Building a minibinder against a nucleotidyltransferase family protein: one site, edit by edit

A flat, mixed surface is a hard thing to hold. The site here puts acidic, basic and aromatic side chains close together, with a glycine and stretches of exposed backbone between them. A binder has to answer each charge with its opposite, give the aromatic rings something to rest against, and satisfy polar groups that would otherwise lose their water for nothing.

The target is a nucleotidyltransferase family protein from Reyranella sp. CPCC 100927, possibly one domain of it. Proteins of this family typically transfer nucleotide groups onto other molecules. All structures and outcomes below are computed by a prediction model, not measured, and real binding may differ.

Target sequence: MVCDVLALLAGQGVQCDLFGGWAEELLGLRDPGPHADIDLVYRGDDFAAIDDTICRLSLHEIPEKRFSHKRAIVHRGILCEFLLVRDWNHAPVTVFWGDVTFRWCVPLLQDGTITLNDQPVSLVSDVNLAHYRAQWRSTQPHRWRDPASLLGE

The binder is a 94-residue helical minibinder.

Starting binder sequence: GELSAAERAASADLLRYLRYFARRILSPEDRERLKRKLRELLASGLSDEAFTRAVEDVFREYFEKYGEDPFPLEHTARRLARRLRRIIRRFLAD

The predicted pose of the binder on its target:
């Protein structure tokens, strides 16, 4: 499923990098397990390319999740979410809920790619995976997890 | 006065989150109970501060029941208390 979504997007000229629980598992930061969704980071000034792809391919968007920082679709029964990362090449940032700034560590991506179903997959770095989890108190306070707990798995 | 770009984005994101919660998460029965409670609050004549706390209290019951994140409401409601009635009215009109 991850490779299907990435290939779909690449066919439309949209490059995304794997994030969240899938990236954590693939980097060995958590044990293998079921994933409820696919989380992606999308670099850009806005969501225009994602929105155009949704329209062109008639993808099943969840319109109630059209936030300033996020888009969400259901593809083949799986929730896929896109997190906007602006200013990628200088000071990469996501602004949650219109005014809560989250600054990514540089380099944002893990060195190299991981092969999944014969496709190279680019991942958010292990440092940023832990950093994001630690900052949930400012973005999603009820879902905060201690980064040491994640890395000590 | 005019809201800043950030304040407009926060207001819009809050409204979308509340619509998501009501449409995709809440049962039809709980959706109607929630809407009824909010209509009562709009009619109550509370101060902006008291209205904000009351709205947060109403939603907290349902956020806890359904395991949803209250942060978008709590964050925006506290920053934009004078706009919260307008946001709630727009939510109810939908």
């Amino acid at each position: 499923m991850v490779c299907d979504v990435l290939a779909l997007l690449a066919g439309q000229g949209v490059q995304c990098d794997l994030f969240g629980g899938w990236a954590e598992e693939l980097l060995g930061l958590r044990d293998p397990g079921p994933h409820a969704d696919i989380d992606l980071v999308y670099r850009g000034d806005d969501f225009a390319a994602i929105d155009d792809t949704i329209c062109r391919l008639s993808l099943h968007e969840i319109p109630e999740k059209r936030f300033s920082h996020k888009r969400a679709i259901v593809h083949r029964g799986i929730l896929c979410e896109f997190l906007l990362v602006r200013d990628w090449n200088h000071a990469p940032v996501t602004v949650f809920w219109g005014d809560v700034t989250f600054r990514w560590c540089v380099p944002l991506l893990q060195d190299g790619t991981i092969t999944l179903n014969d496709q190279p997959v680019s991942l958010v770095s292990d440092v940023n995976l832990a950093h994001y989890r630690a900052q949930w108190r400012s973005t999603q306070p009820h879902r905060w997890r201690d980064p040491a707990s994640l890395l000590g798995e | 006065g005019e809201l800043s770009a950030a304040e407009r984005a926060a207001s819009a994101d809050l409204l979308r989150y509340l619509r998501y919660f009501a449409r995709r998460i809440l049962s039809p029965e709980d959706r109607e109970r929630l809407k009824r409670k909010l209509r009562e609050l709009l009619a109550s004549g509370l101060s902006d501060e008291a209205f904000t706390r009351a709205v947060e209290d109403v939603f907290r019951e349902y956020f806890e029941k359904y395991g949803e994140d209250p942060f978008p409401l709590e964050h925006t409601a506290r920053r934009l208390a004078r706009r919260l009635r307008r946001i709630i009215r727009r939510f109810l009109a939908d």

In the starting model, two binder helices do the work. On helix 1, binder D13 hydrogen-bonds around target S68 and G98, Y17 lies against F67 and W97, Y20 covers E64 and K65, and R23 and R24 pair with E64. On helix 4, binder F71 and P72 meet W97, while H75 and R79 engage D99. Each trial below changes the current lead, the best design so far.

Trial 1. What does A to T at position 9, on binder helix 1, do beside target G98?
Result: Predicted affinity is higher, and T9 is carried forward. The old alanine only grazes G98, whereas the threonine packs against it. Elsewhere, binder D69 gains a hydrogen bond to Q140, while D13 loses one to the backbone of G98. The likely reason is that a slightly larger side chain fills space the alanine leaves open.

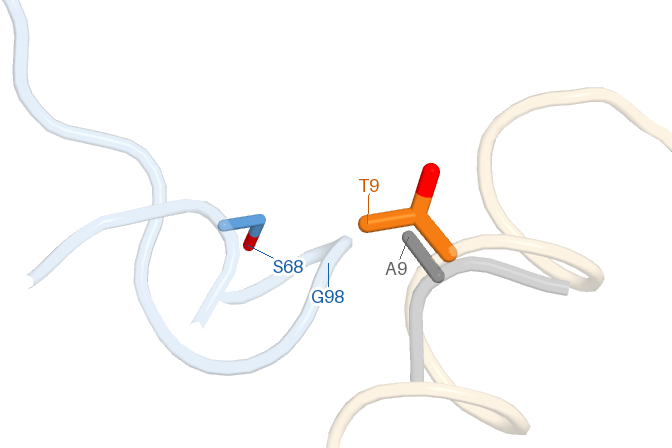
A to T at position 9, near target S68 and G98, with the old side chain gray, the new one orange and the target's residues blue. Only one of the repeated predictions is pictured each time, with dashes for its possible hydrogen bonds; the text counts only contacts that most of the models share.

Trial 2. One position along helix 1, how does A to F at position 10 fare near W97 and G98?
Result: Predicted affinity is much lower, so A10 stays. The alanine has slight contact with W97 and G98; the phenylalanine packs against W97, ring to ring. Yet D69 loses its hydrogen bond to Q140, and R79 loses its packing on D99. Perhaps so bulky a ring is accommodated only at the expense of those polar contacts.

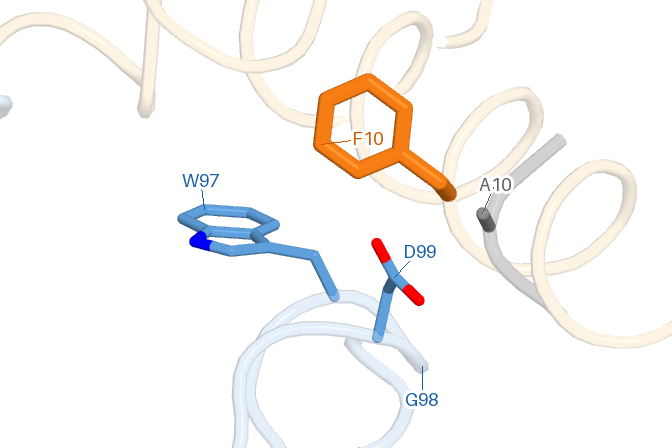
A to F at position 10, with target W97, G98 and D99.

Trial 3. Position 16 of helix 1 faces R66 and F67. What follows from R to N there?
Result: Much higher predicted affinity, and N16 joins the current lead. Both side chains hydrogen-bond to the backbone of R66. The arginine also packs against R66 and F67, while the asparagine packs against E64 and F67. A plausible reason is charge: arginine sets a positive group beside the target's own arginine, and neutral asparagine does not.

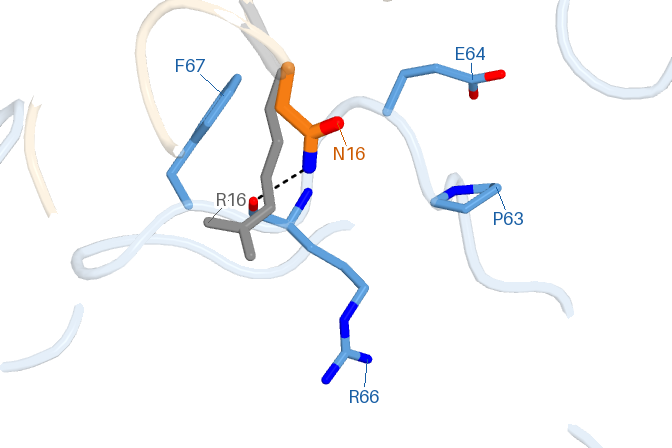
R to N at position 16, with target P63, E64, R66 and F67.

Trial 4. Can a smaller polar residue do the job of the aspartate in the middle of helix 1, with D to S at position 13?
Result: No; predicted affinity is much lower, and D13 is kept. The aspartate hydrogen-bonds to both the backbone and the side chain of S68, and packs against F67, S68 and W97. The serine keeps the backbone bond and touches F67 and W97, but loses the bond to the S68 side chain. T9 moves onto S68 without making up the difference. Serine is probably too short, and lacks the charge, to hold both bonds.

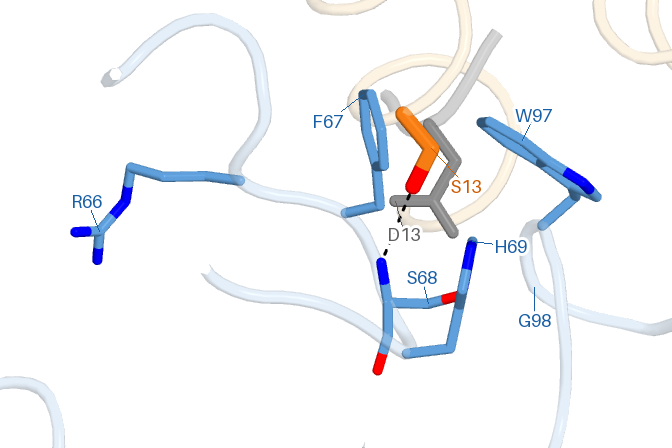
D to S at position 13, with target R66, F67, S68, H69, W97 and G98.

Trial 5. In the loop before helix 4, what does E to F at position 68 change?
Result: Predicted affinity is about the same, and the current lead keeps E68. The glutamate has no steady contact with the target, and the phenylalanine merely brushes H142. A hydrophobic ring that finds so little to cover would be expected to add little.

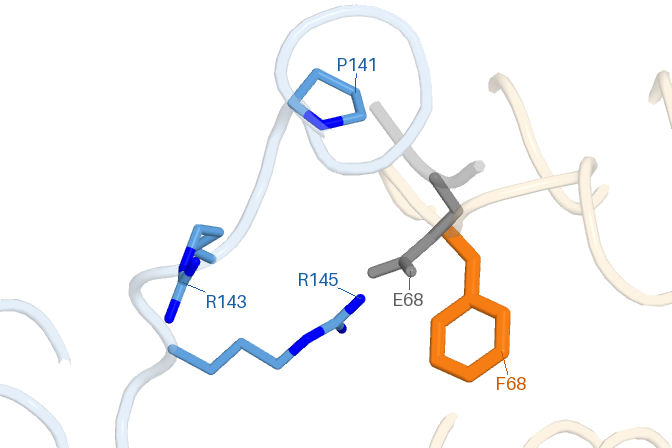
E to F at position 68, with target P141, R143 and R145.

Trial 6. Y20, on helix 1, covers E64 and K65. How does Y to R at position 20 compare?
Result: Predicted affinity drops a long way, and Y20 remains. The arginine still packs against E64 but now sits close to K65, positive beside positive. New hydrogen bonds from D13 and N16 to the target backbone do not rescue it, and F71 loses its contacts with W97 and T139. Repulsion from K65 is a reasonable explanation, since tyrosine can cover both residues without a charge.

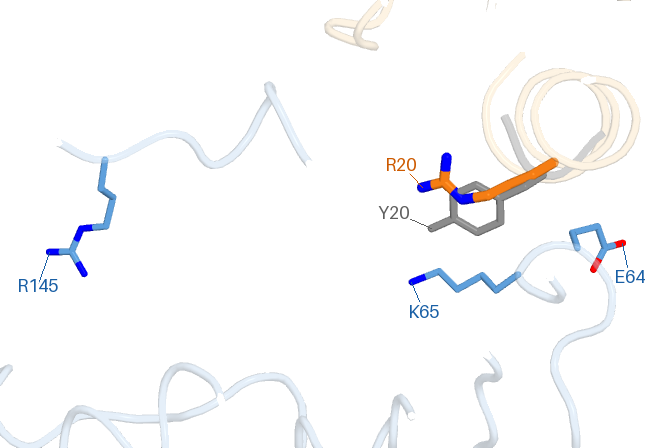
Y to R at position 20, with target E64, K65 and R145.

Trial 7. Two edits arrive together: R to F at position 24 on helix 1, and F to G at position 71 on helix 4. What is their joint effect?
Result: Much lower predicted affinity; neither edit is kept. R24 loses its salt bridge with E64, and the phenylalanine packs against I62 and E64 instead. At position 71, contacts with W97, V100 and T139 vanish, because glycine has no side chain to make them. Either loss could matter, and this trial cannot divide the blame.

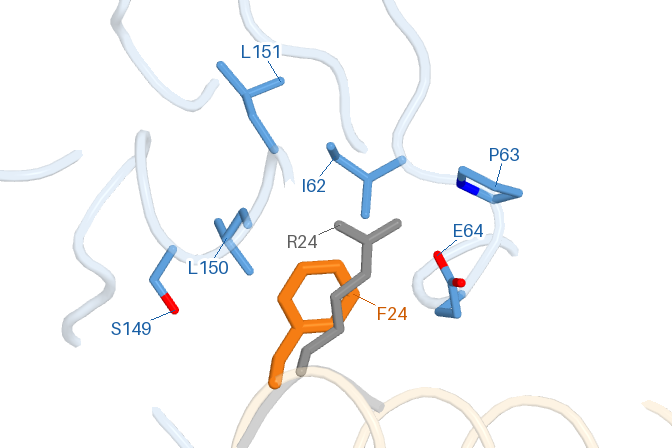
R to F at position 24, with target I62, P63, E64, S149, L150 and L151.

Trial 8. What happens when T to H at position 9 on helix 1 is paired with G to W at position 67 in the loop?
Result: The pair gives a much lower predicted affinity and is dropped. H9 makes only faint contact with S68, W97 and G98, where T9 had packed against G98. W67 gains contact with Q140, and its backbone hydrogen-bonds to Q140 and R143. The binder also shifts on the target, and H75 loses its hydrogen bond to D99. New loop contacts may cost more than they bring, but the two edits cannot be separated.

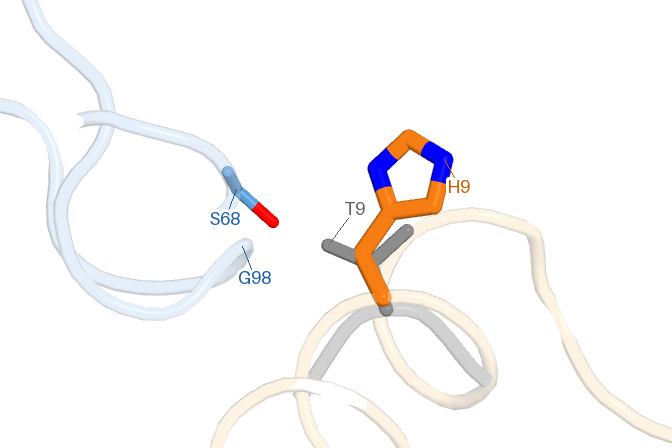
T to H at position 9, with target S68 and G98.

Trial 9. Y17 lies between two target aromatics, F67 and W97. What does Y to E at position 17 do?
Result: Predicted affinity is far lower, and Y17 stays. The glutamate keeps contact with W97 but loses F67, and F71 on helix 4 loses its contacts with W97, V100 and T139. A charged side chain is a poor substitute for an aromatic ring against aromatic neighbors, which probably explains much of the drop.

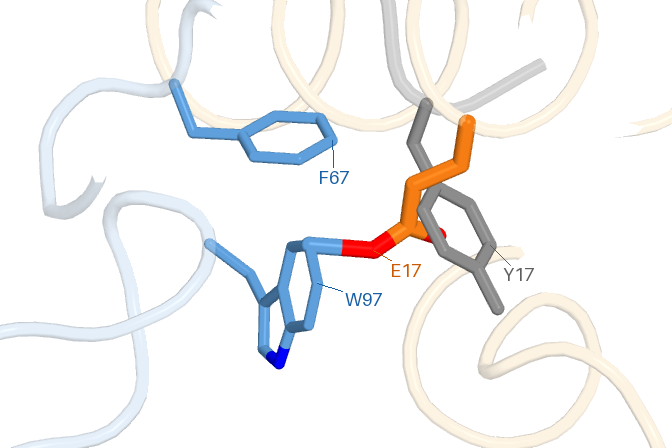
Y to E at position 17, with target F67 and W97.

Trial 10. Is a hydrogen bond enough to hold E64, if R to S is made at position 23 on helix 1?
Result: Apparently not, as predicted affinity is much lower and R23 is retained. The arginine packs against E64 and forms a salt bridge with it; the serine offers only a hydrogen bond. F71 also loses contact with W97 and T139. Losing a positive charge opposite an acidic residue is the simplest explanation.

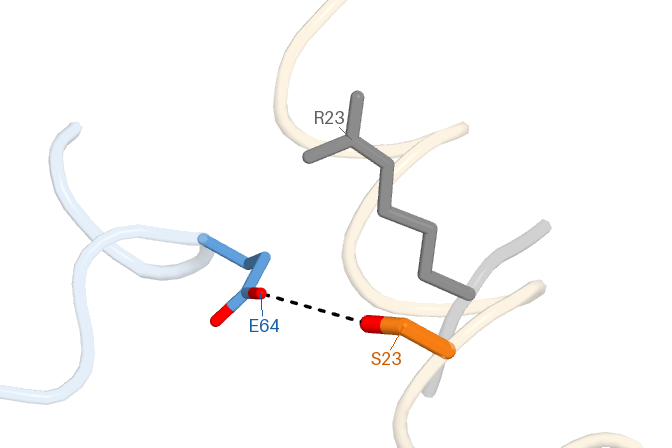
R to S at position 23, with target E64.

Trial 11. What do D to N at position 69, in the loop, and F to E at position 71, on helix 4, do together?
Result: Together they leave predicted affinity much lower, and both are set aside. D69 packs against Q140, while N69 just skims R137 and P141. E71 has no steady contact in place of the phenylalanine's hold on W97, V100 and T139. P72 leaves W97, and H75 loses its packing on D99 and V100. Charge in place of a hydrophobic ring likely hurts, though the share due to N69 is unknown.

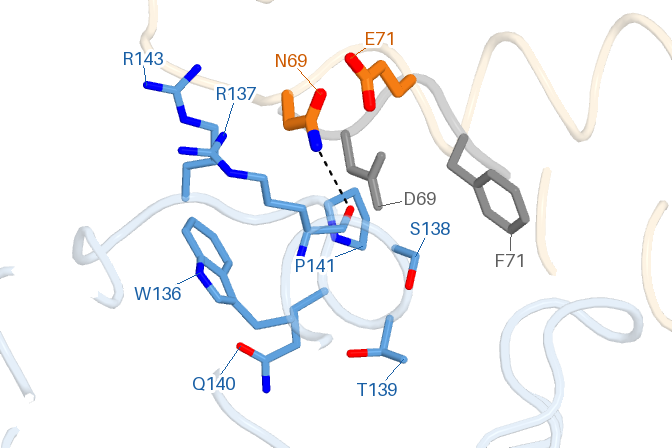
D to N at position 69 and F to E at position 71, with target W136, R137, S138, T139, Q140, P141 and R143.

Trial 12. Position 25 is on helix 1 but does not touch the target. Does I to G there matter?
Result: It does: predicted affinity is lower, and I25 is kept. Neither residue has steady target contact, so the interface does not explain the drop. Glycine tends to loosen helices, so the binder's own fold may be what suffers.

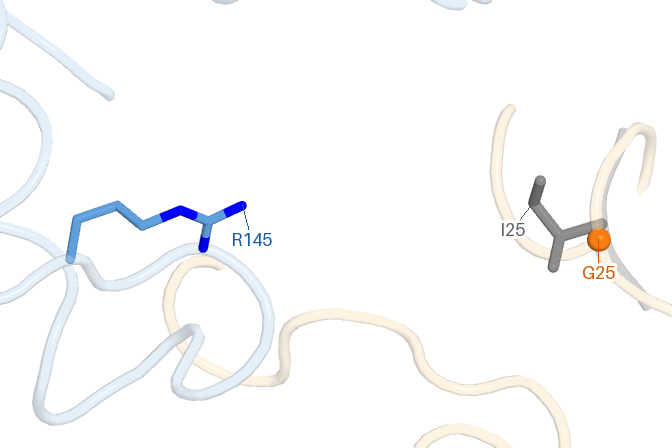
I to G at position 25, with target R145.

Trial 13. What does Y to E at position 66, on helix 3 and away from the target, change?
Result: Predicted affinity barely moves, and Y66 stays in the current lead. Neither side chain has steady target contact. Small changes appear elsewhere: D13 gains a hydrogen bond to the backbone of G98, and F71 loses contact with T139. They may roughly offset one another.

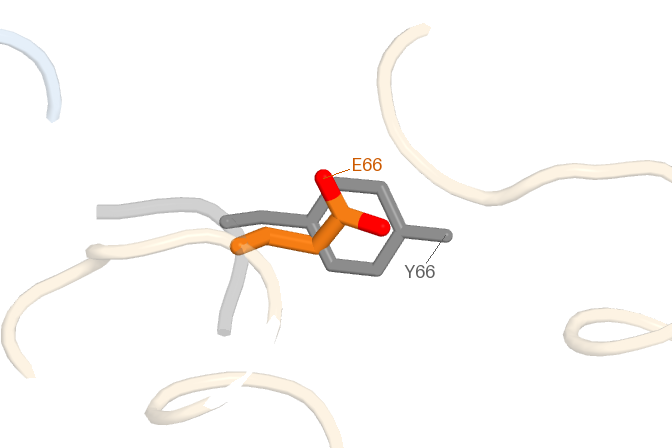
Y to E at position 66, with no target residue close enough to be drawn.

Trial 14. Can A to M at position 10 on helix 1, with T to L at position 76 on helix 4, make more of the surface around W97?
Result: Predicted affinity is higher, and both edits are carried forward. M10 packs against G98 and D99, where the alanine had little contact. L76 packs against W97, which the threonine hardly reached. Added hydrophobic contact is the likely gain, though the pair was not split. Unlike the phenylalanine tried at position 10, methionine is flexible and has no ring, which may help it fit.

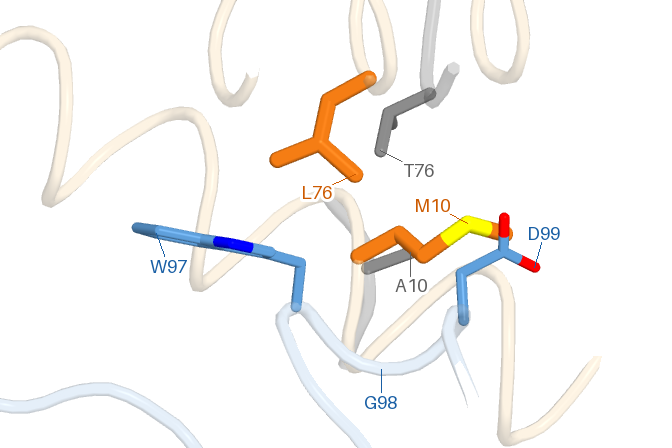
A to M at position 10 and T to L at position 76, with target W97, G98 and D99.

Trial 15. Near the start of helix 1, what does A to R at position 6 add?
Result: Predicted affinity is essentially unchanged, so A6 stays. The alanine only grazes G98, while the arginine forms a salt bridge with D99. That sounds useful, but H75 and R79 already engage D99, so another partner may be largely redundant.

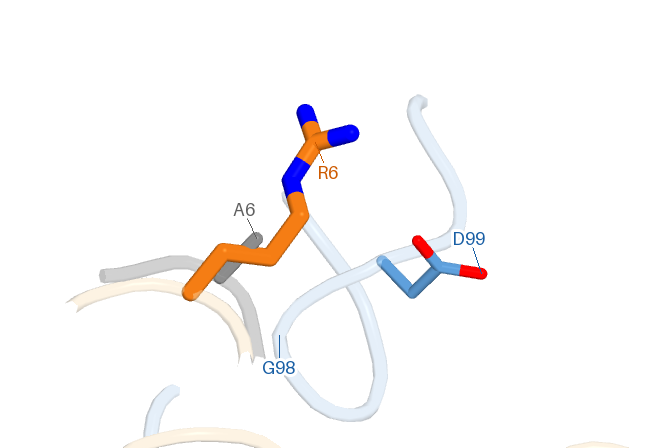
A to R at position 6, with target G98 and D99.

The best design overall is therefore the lead from trial 14, carrying T9, M10, N16 and L76. Its predicted affinity is much higher than that of the starting binder, and the model is confident of its interface.

Final binder sequence: GELSAAERTMSADLLNYLRYFARRILSPEDRERLKRKLRELLASGLSDEAFTRAVEDVFREYFEKYGEDPFPLEHLARRLARRLRRIIRRFLAD

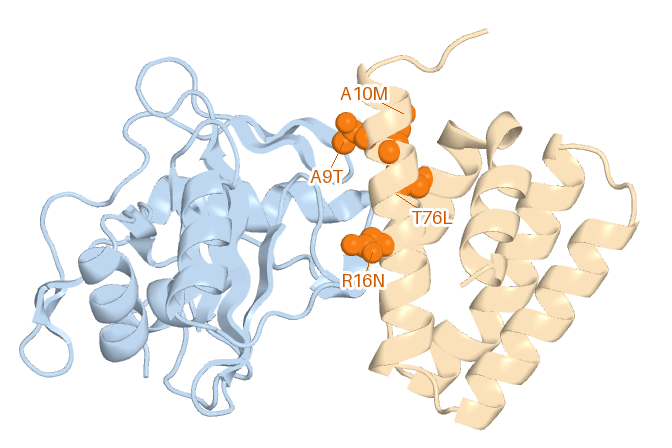
The whole final complex, target pale blue and binder pale orange, with the side chains that differ from the start as orange spheres.

What does this target want from a binder? The predictions favor a helix 1 that matches its neighbors one by one. Near E64, they favor arginine at position 23, and probably at 24, where the only test came with a second edit. Position 20 wants an uncharged aromatic, because K65 lies beside E64 and a positive charge there is costly. Position 17 wants an aromatic ring for F67 and W97. Position 16 suits a small, neutral polar residue that can bond to the backbone near R66, and position 13 wants aspartate for S68.

Beside G98, the predictions favor threonine at position 9 and, with less certainty, methionine at 10; phenylalanine at 10 fares badly. On helix 4, F71 looks important, since both pairs of edits that removed it scored poorly, but it was never tested alone. Leucine at 76 looks helpful against W97, again only as part of a pair. H75 and R79 hold D99 in the final model, though neither was edited.

Three things are best avoided: positive charge beside K65 or R66, charge in place of the rings that meet the target's aromatics, and glycine within a supporting helix. A new contact is no guarantee of a gain, as F10 and R6 both show.